User: The target is a SnoaL-like domain-containing protein.

Target sequence: MPSHSRDLVQHAWKEFASHDADRIAAVFTEDAEWLAPPGNATALALDCPSHLIGRQAIARFLAEDFPRLFVRDVTVTFHGFHADGDRVVVEETMTATLADGKHYANDYCLVFHLRDGLIHRVREYLDTARGHHMIFGSTA

Starting nanobody, numbered sequentially along the chain: QLQLVESGGGLVQAGGSLRLSCTASGSTGTMGWFRQGPGKEREFVAVISRSYGTTYYVDSVKGRFTISRDNAKNTLYLQMNSLKSEDTAVYYCAARAPGGVVFDYWGKGTRVTVSS

Structure prediction before any mutation:
């Protein structure tokens, strides 16, 4: 089914939003990795690694760490889910309210690699300059 | 309350070097340097995380400035090399509380003047 990988990733995104570490972990392979840009502002602000190794690390980040910075009004607007075999490319804009009360908005491209019906790898791409400006740029 | 005290500012000729220090009165999370030039808004310069030592620099200082920290001494450093007149500013140290995600603590600043 050409859309099966896309459906798997769409389901996984609902689990990411659950803030439930067990539900989040269940959509990943045990050895899954999440690769975000080195030195990205979110990782710096949270004092977290940009390369998460293993589904428990990914689940802890999404369930516990992410909400410490993006504290409310988290909205993801999807622009595309493009599946080709075991790869799914997701284009999205995320908006949120930051822990210091500022508005956050950025554009993301995420590449999901599936293995045996689970997510094995996520490569996250984003406008890192915008991320740094929004999180660090006007702190006074 | 956590206090941050900067030192090391001064007058230096273009092409020269300075090392800024910032001593915190207690443990901190992520720390950073900001600066405010004459007639300008305060801008981000560099940050360093506590646990992973991950750094990020604004493009205008990359390759010239090095941020570092000594967690045992609660001290943040900024080594500034190849200084340019546009680096003239008051430099502020900023810190997060341990486990915090916003810069709640700020120093009073140290002035750096780069003459040509």
């Amino acid at each position: 089914m050409p859309s099966h990988s896309r459906d798997l990733v769409q389901h996984a995104w609902k689990e990411f939003a659950s803030h439930d570490a067990d539900r989040i972990a269940a959509v990943f392979t045990e050895d899954a990795e999440w690769l975000a840009p080195p030195g990205n502002a979110t990782a710096l602000a949270l004092d977290c690694p940009s390369h998460l190794i293993g589904r428990q690390a990914i689940a802890r980040f999404l369930a516990e760490d992410f909400p410490r910075l993006f504290v409310r009004d988290v909205t993801v607007t999807f622009h595309g889910f493009h599946a080709d075999g075991d790869r799914v490319v997701v284009e999205e804009t995320m908006t949120a309210t930051l822990a210091d009360g500022k508005h956050y908005a950025n554009d993301y491209c995420l590449v999901f690699h599936l293995r045996d019906g689970l997510i094995h790898r996520v490569r996250e791409y984003l406008d890192t300059a915008r991320g740094h400006h929004m999180i660090f740029g006007s702190t006074a | 309350q956590l206090q941050l005290v900067e030192s090391g500012g001064g007058l230096v000729q273009a092409g020269g070097s300075l090392r800024l220090s910032c001593t915190a009165s207690g443990s901190t999370g992520t720390m950073g340097w900001f600066r405010q030039g004459p007639g300008k808004e305060r801008e981000f310069v560099a940050v360093i995380s506590r646990s992973y030592g991950t750094t990020y620099y604004v493009d205008s200082v990359k390759g010239r400035f090095t941020i570092s920290r000594d967690n045992a001494k609660n001290t943040l450093y900024l080594q500034m090399n190849s200084l340019k007149s546009e680096d003239t500013a008051v430099y502020y140290c900023a810190a997060r509380a341990p486990g915090g995600v916003v810069f709640d603590y700020w120093g009073k600043g140290t002035r750096v003047t780069v003459s040509s």

Every structure and binding outcome here comes from prediction rather than measurement. For the first round, should I expect V102Y to boost binding?

Expert: No, expect a decline. Binder V102 rests against A99 and D100 in a target loop, whereas the tyrosine cannot be placed with confidence. Its ring may be too large for this spot. The starting design remains the template.

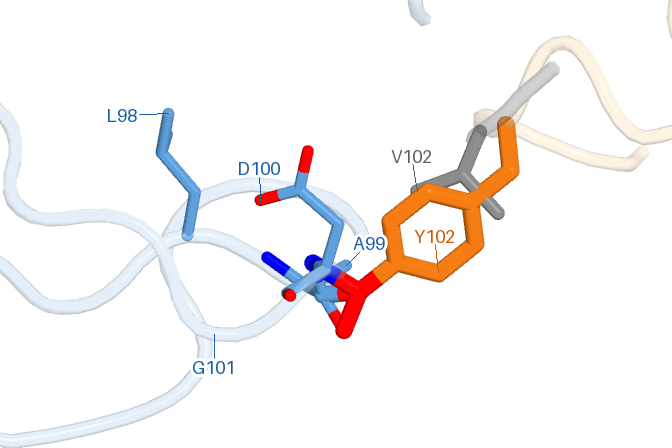
V102Y near target L98, A99, D100 and G101, with the old side chain gray, the new one orange and target residues blue. The close-ups each come from a single predicted structure, whose polar contacts are dashed; a bond that most other predictions lack is treated as absent in the text.

User: Does Y56L impair predicted binding?

Expert: No, predicted binding is left about intact. Leucine keeps the tyrosine's contacts with target L44 and H132 and also reaches F136. The added hydrophobic contact brings no clear gain, so Y56 stays.

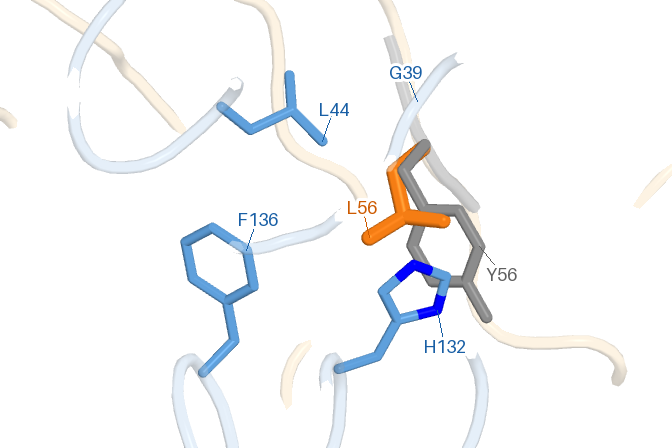
Y56L with target G39, L44, H132 and F136.

User: Is V101A worth synthesizing if my goal is tighter binding?

Expert: Yes, likely worth it, as predicted binding improves greatly. Alanine touches the same target helix residues as valine, R68 and L69, while binder R96 loses a hydrogen bond to the target's A45 backbone. Those contacts don't explain the gain, but a methyl group may fit against the helix more easily than a branched side chain. V101A joins the template.

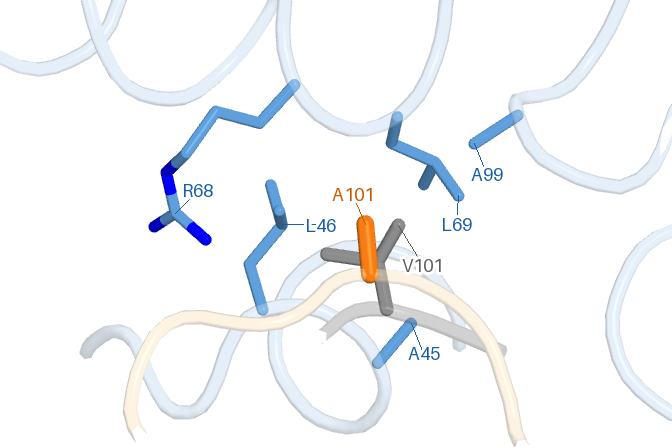
V101A among target A45, L46, R68, L69 and A99.

User: Is G29S expected to make this a weaker binder?

Expert: Yes, it is predicted to be weaker. Glycine has no stable target contact, and serine only grazes target D47. Binder R96 and G100 gain hydrogen bonds to the target, but R96 also sits near the similarly charged target R68, and binder Y52 loses contact with D47. These costs may outweigh the new bonds, and G29 stays.

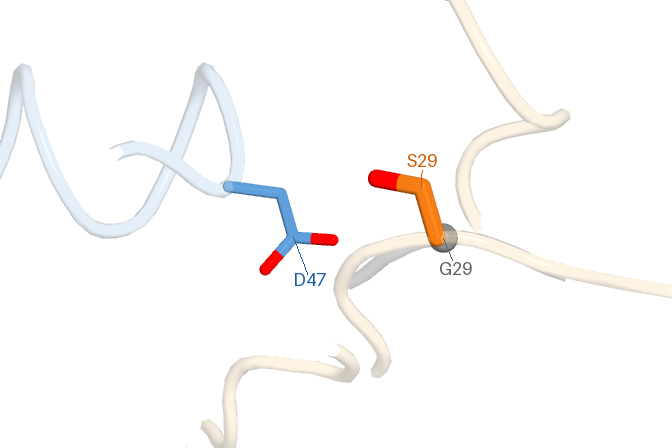
G29S beside target D47.

User: If we make S51N, do we lose predicted affinity?

Expert: Yes, computed affinity falls. Binder S51 hydrogen-bonds to target D47 through both backbone and side chain. Asparagine keeps both bonds and adds packing against D47, so the cost may lie in fitting a larger group beside this loop. The template keeps serine.

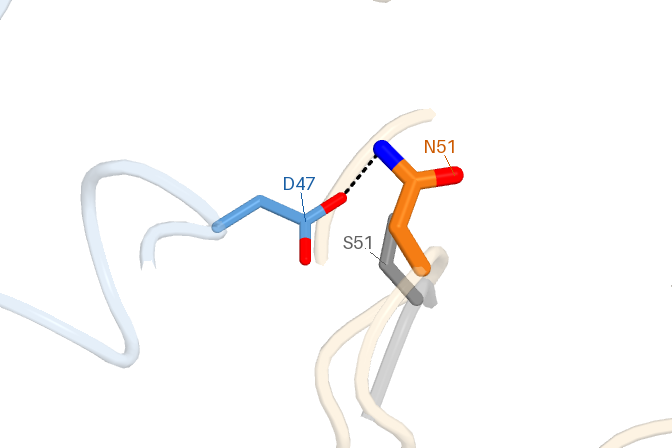
S51N beside target D47.

User: Can you help me understand how Y56P affects recognition of the target?

Expert: Modelled recognition suffers badly. In this template, binder Y56 lies against target H132, while proline has no reliable placement. Proline restricts the backbone and lacks an amide hydrogen, so it may distort a strand that accepts leucine. The substitution is dropped.

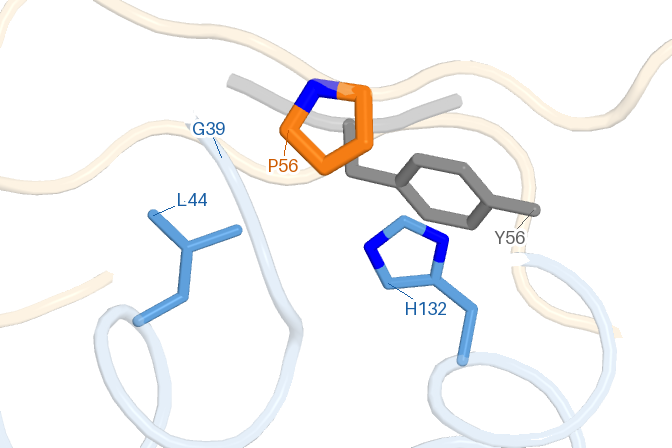
Y56P with target G39, L44 and H132.

User: Should I expect T54S+F103I to boost binding?

Expert: Yes, a boost is predicted. Serine preserves the threonine's contact with target L44, while isoleucine gives up the phenylalanine's contact with target F136. These contacts offer no clear reason for the gain, and neither substitution can be credited alone. Both enter the template.

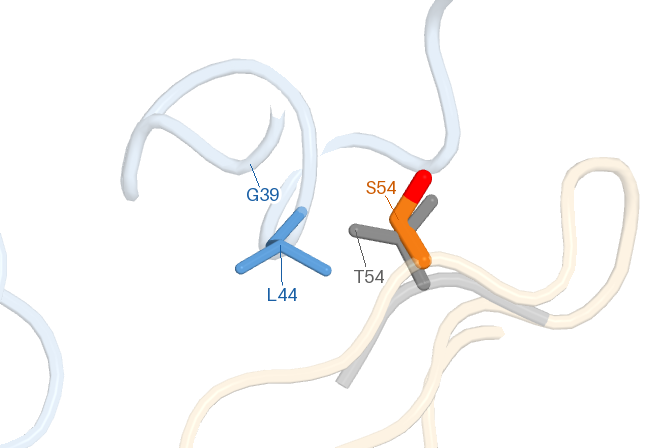
T54S with target G39 and L44.

User: Does Y52F impair modelled binding?

Expert: Yes, it is predicted to be severely impaired. Both rings lie along target loop residues D47, C48 and P49. The only chemical difference is the tyrosine's hydroxyl, which appears to matter although the contacts don't show why. Y52 stays.

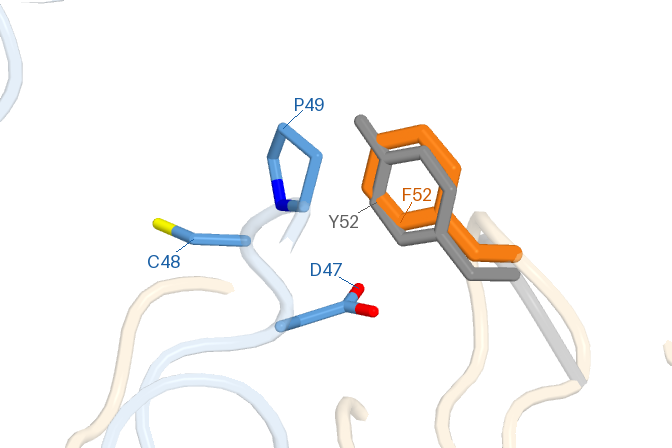
Y52F against target D47, C48 and P49.

User: Is Y52V worth making if I want tighter binding?

Expert: No, it is expected to bind far worse. Valine still touches target C48 and P49, but trades packing against D47 for a backbone hydrogen bond. Binder S49 gains a bond to D47, and target L44 gains contact with binder Y56 while losing its packing with T30. Together with the previous round, this suggests that the loop prefers the whole tyrosine, which the template retains.

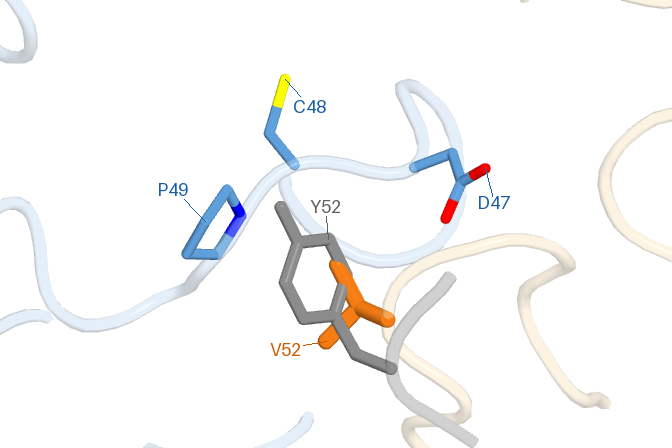
Y52V against target D47, C48 and P49.

User: Does S51H make the nanobody a weaker binder in the predictions?

Expert: Yes, computed binding is much weaker. Histidine keeps both of serine's hydrogen bonds to target D47 and also presses against it. As with asparagine, the bonds survive but the design fares worse, which points to limited room. S51 stays.

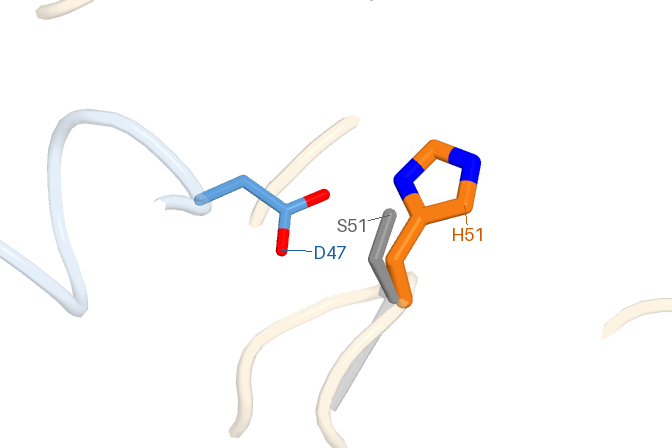
S51H beside target D47.

User: If we make R96I, should we expect to lose affinity?

Expert: No, we gain predicted affinity. In this template, binder R96 leans on A45 in a target helix, and isoleucine does the same. The backbone of binder G100 also gains a hydrogen bond to target R68. A nonpolar side chain plausibly suits the alanine, and removing a positive charge may make R68 easier to approach. R96I is carried forward.

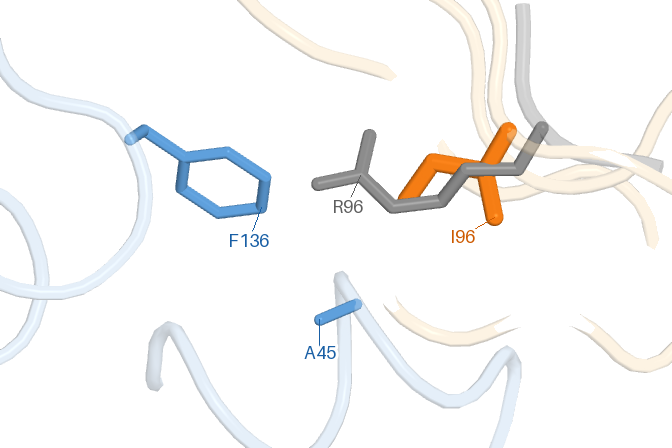
R96I with target A45 and F136.

User: I wonder what V47I does to recognition of the target.

Expert: Predicted recognition looks essentially the same. Either side chain meets the hydrophobic target residues L44 and F136, although with isoleucine, binder F44 loses its contact with F136. The extra carbon seems tolerated without adding anything, so V47 stays.

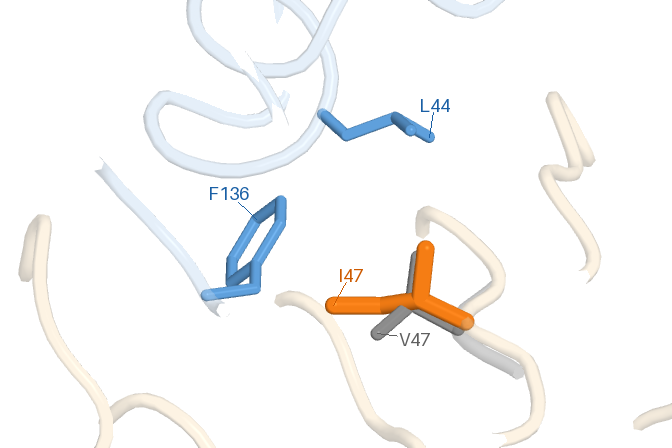
V47I with target L44 and F136.

User: Should I expect a boost from S51G+Y52F?

Expert: No, expect binding to decline. Glycine keeps the backbone hydrogen bond to target D47 but has no side chain to make the second. Phenylalanine keeps the packing along target D47, C48 and P49 and adds a backbone bond to D47. Nearby, binder R50 loses its bond to D47, and binder S49 comes into contact with it.

Y52F alone does poorly on an earlier template, so glycine's own effect is unclear. Neither substitution is kept.

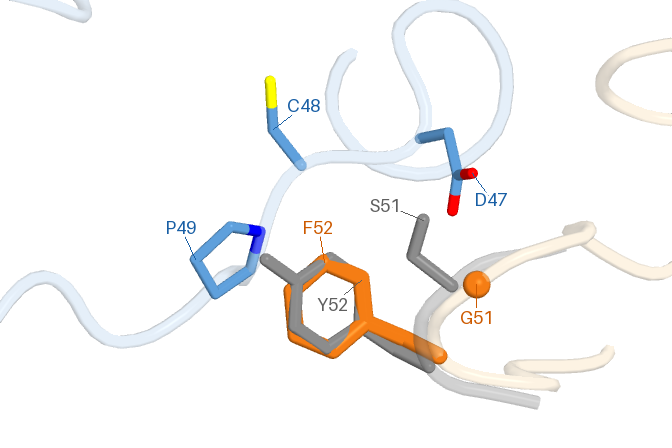
S51G+Y52F along target D47, C48 and P49.

User: Is A101L predicted to impair binding?

Expert: Yes, modelled binding is greatly impaired. Alanine touches target R68 and L69, whereas leucine keeps R68, leaves L69 and reaches target L46 and A99. Elsewhere, binder F44 and V47 lose target F136 and binder I96 loses target A45, while binder Y56 picks up target G39 and T128.

The bulkier side chain seems to shift the interface, which fits alanine also outperforming valine. The template keeps A101.

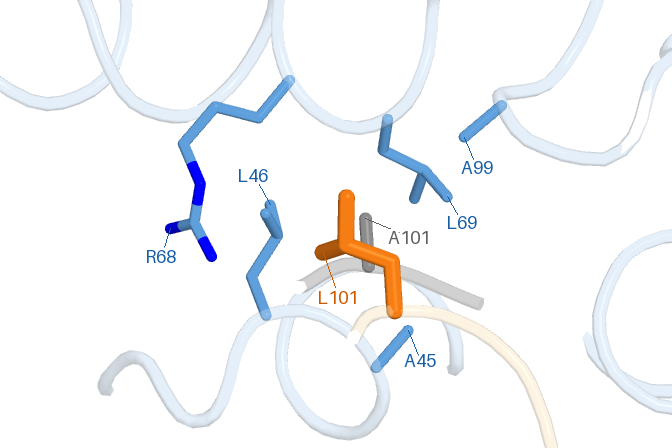
A101L among target A45, L46, R68, L69 and A99.

User: Is V102S worth synthesizing for tighter binding?

Expert: Probably not, since predicted binding looks unchanged. Valine touches target A99 and D100, and serine touches only D100. Given the result with tyrosine, modest size may matter more here than hydrophobicity. V102 stays.

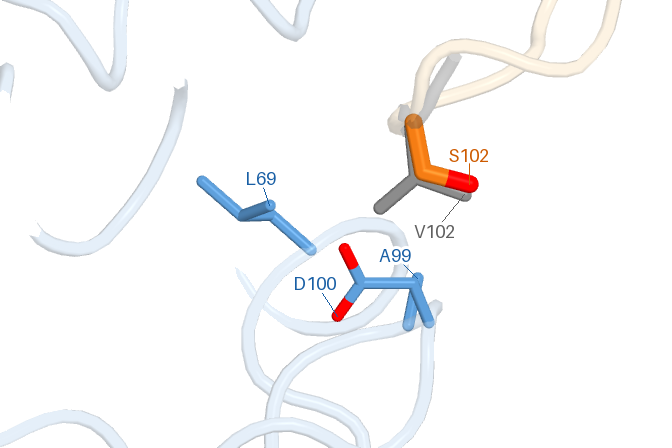
V102S with target L69, A99 and D100.

User: Does T30K weaken predicted binding?

Expert: Yes, it is predicted to be far weaker. Binder T30 nestles against target L44 and hydrogen-bonds to its backbone, while the lysine's position is uncertain. A long, charged side chain probably cannot reproduce that close fit, and the template keeps threonine.

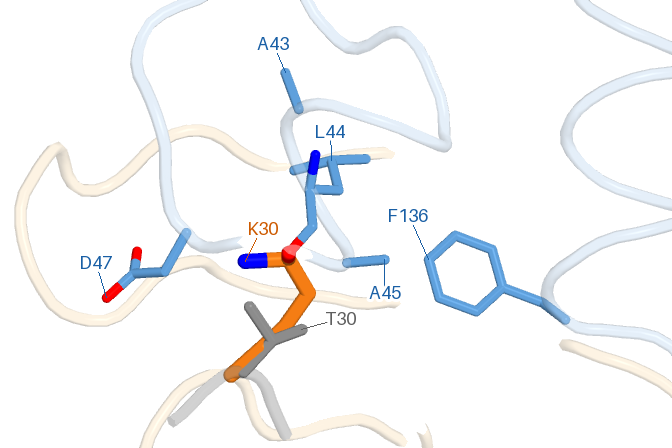
T30K with target A43, L44, A45, D47 and F136.

User: If we make G99S+G100R, do we lose computed affinity?

Expert: No, predicted affinity is roughly kept. Both binder positions hydrogen-bond to target R68 through their backbones before and after, which may be why the new side chains are tolerated together. Binder A101 gains a contact with target L46 without clear benefit, so the template is unchanged.

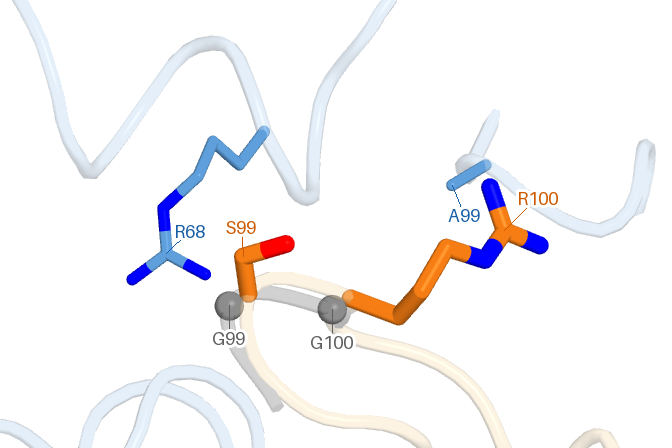
G99S+G100R with target R68 and A99.

User: Which design comes out best overall?

Expert: The template carrying T54S+R96I+V101A+F103I does. It is predicted to bind far better than the starting nanobody, and its interface is modelled with confidence.

Final sequence: QLQLVESGGGLVQAGGSLRLSCTASGSTGTMGWFRQGPGKEREFVAVISRSYGSTYYVDSVKGRFTISRDNAKNTLYLQMNSLKSEDTAVYYCAAIAPGGAVIDYWGKGTRVTVSS

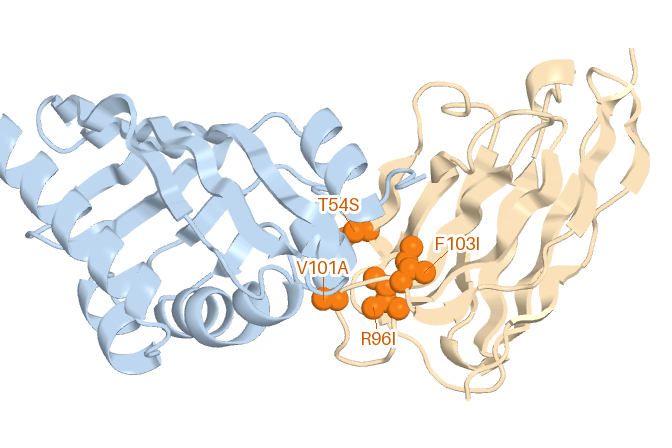
The whole final complex, with the target pale blue, the binder pale orange and the side chains of T54S+R96I+V101A+F103I as orange spheres.

User: What does this target want from a binder?

Expert: The predictions favor a close fit to the target's stretch from L44 to P49. On the binder, that means a threonine at 30 bonding to the backbone of target L44, a small serine at 51 bonding to target D47 alongside the R50 backbone, and a tyrosine at 52 lying along the loop. At binder position 96, facing target A45, nonpolar isoleucine is preferred to arginine.

Against target R68 and L69, they favor a small alanine at binder position 101, with backbone hydrogen bonds from 99 and 100 and a compact residue at 102. Binder F34, F44 and V47 supply hydrophobic contacts around target F136, and binder Y56 meets target H132. Isoleucine at 47 and leucine at 56 are tolerated, and T54S+F103I is supported only as a pair.

The predictions argue against added bulk at binder positions 51, 101 and 102, as well as serine at 29, lysine at 30, proline at 56, and phenylalanine or valine at 52. Extra contacts alone are a poor guide here, since several substitutions gain them and still lower predicted binding.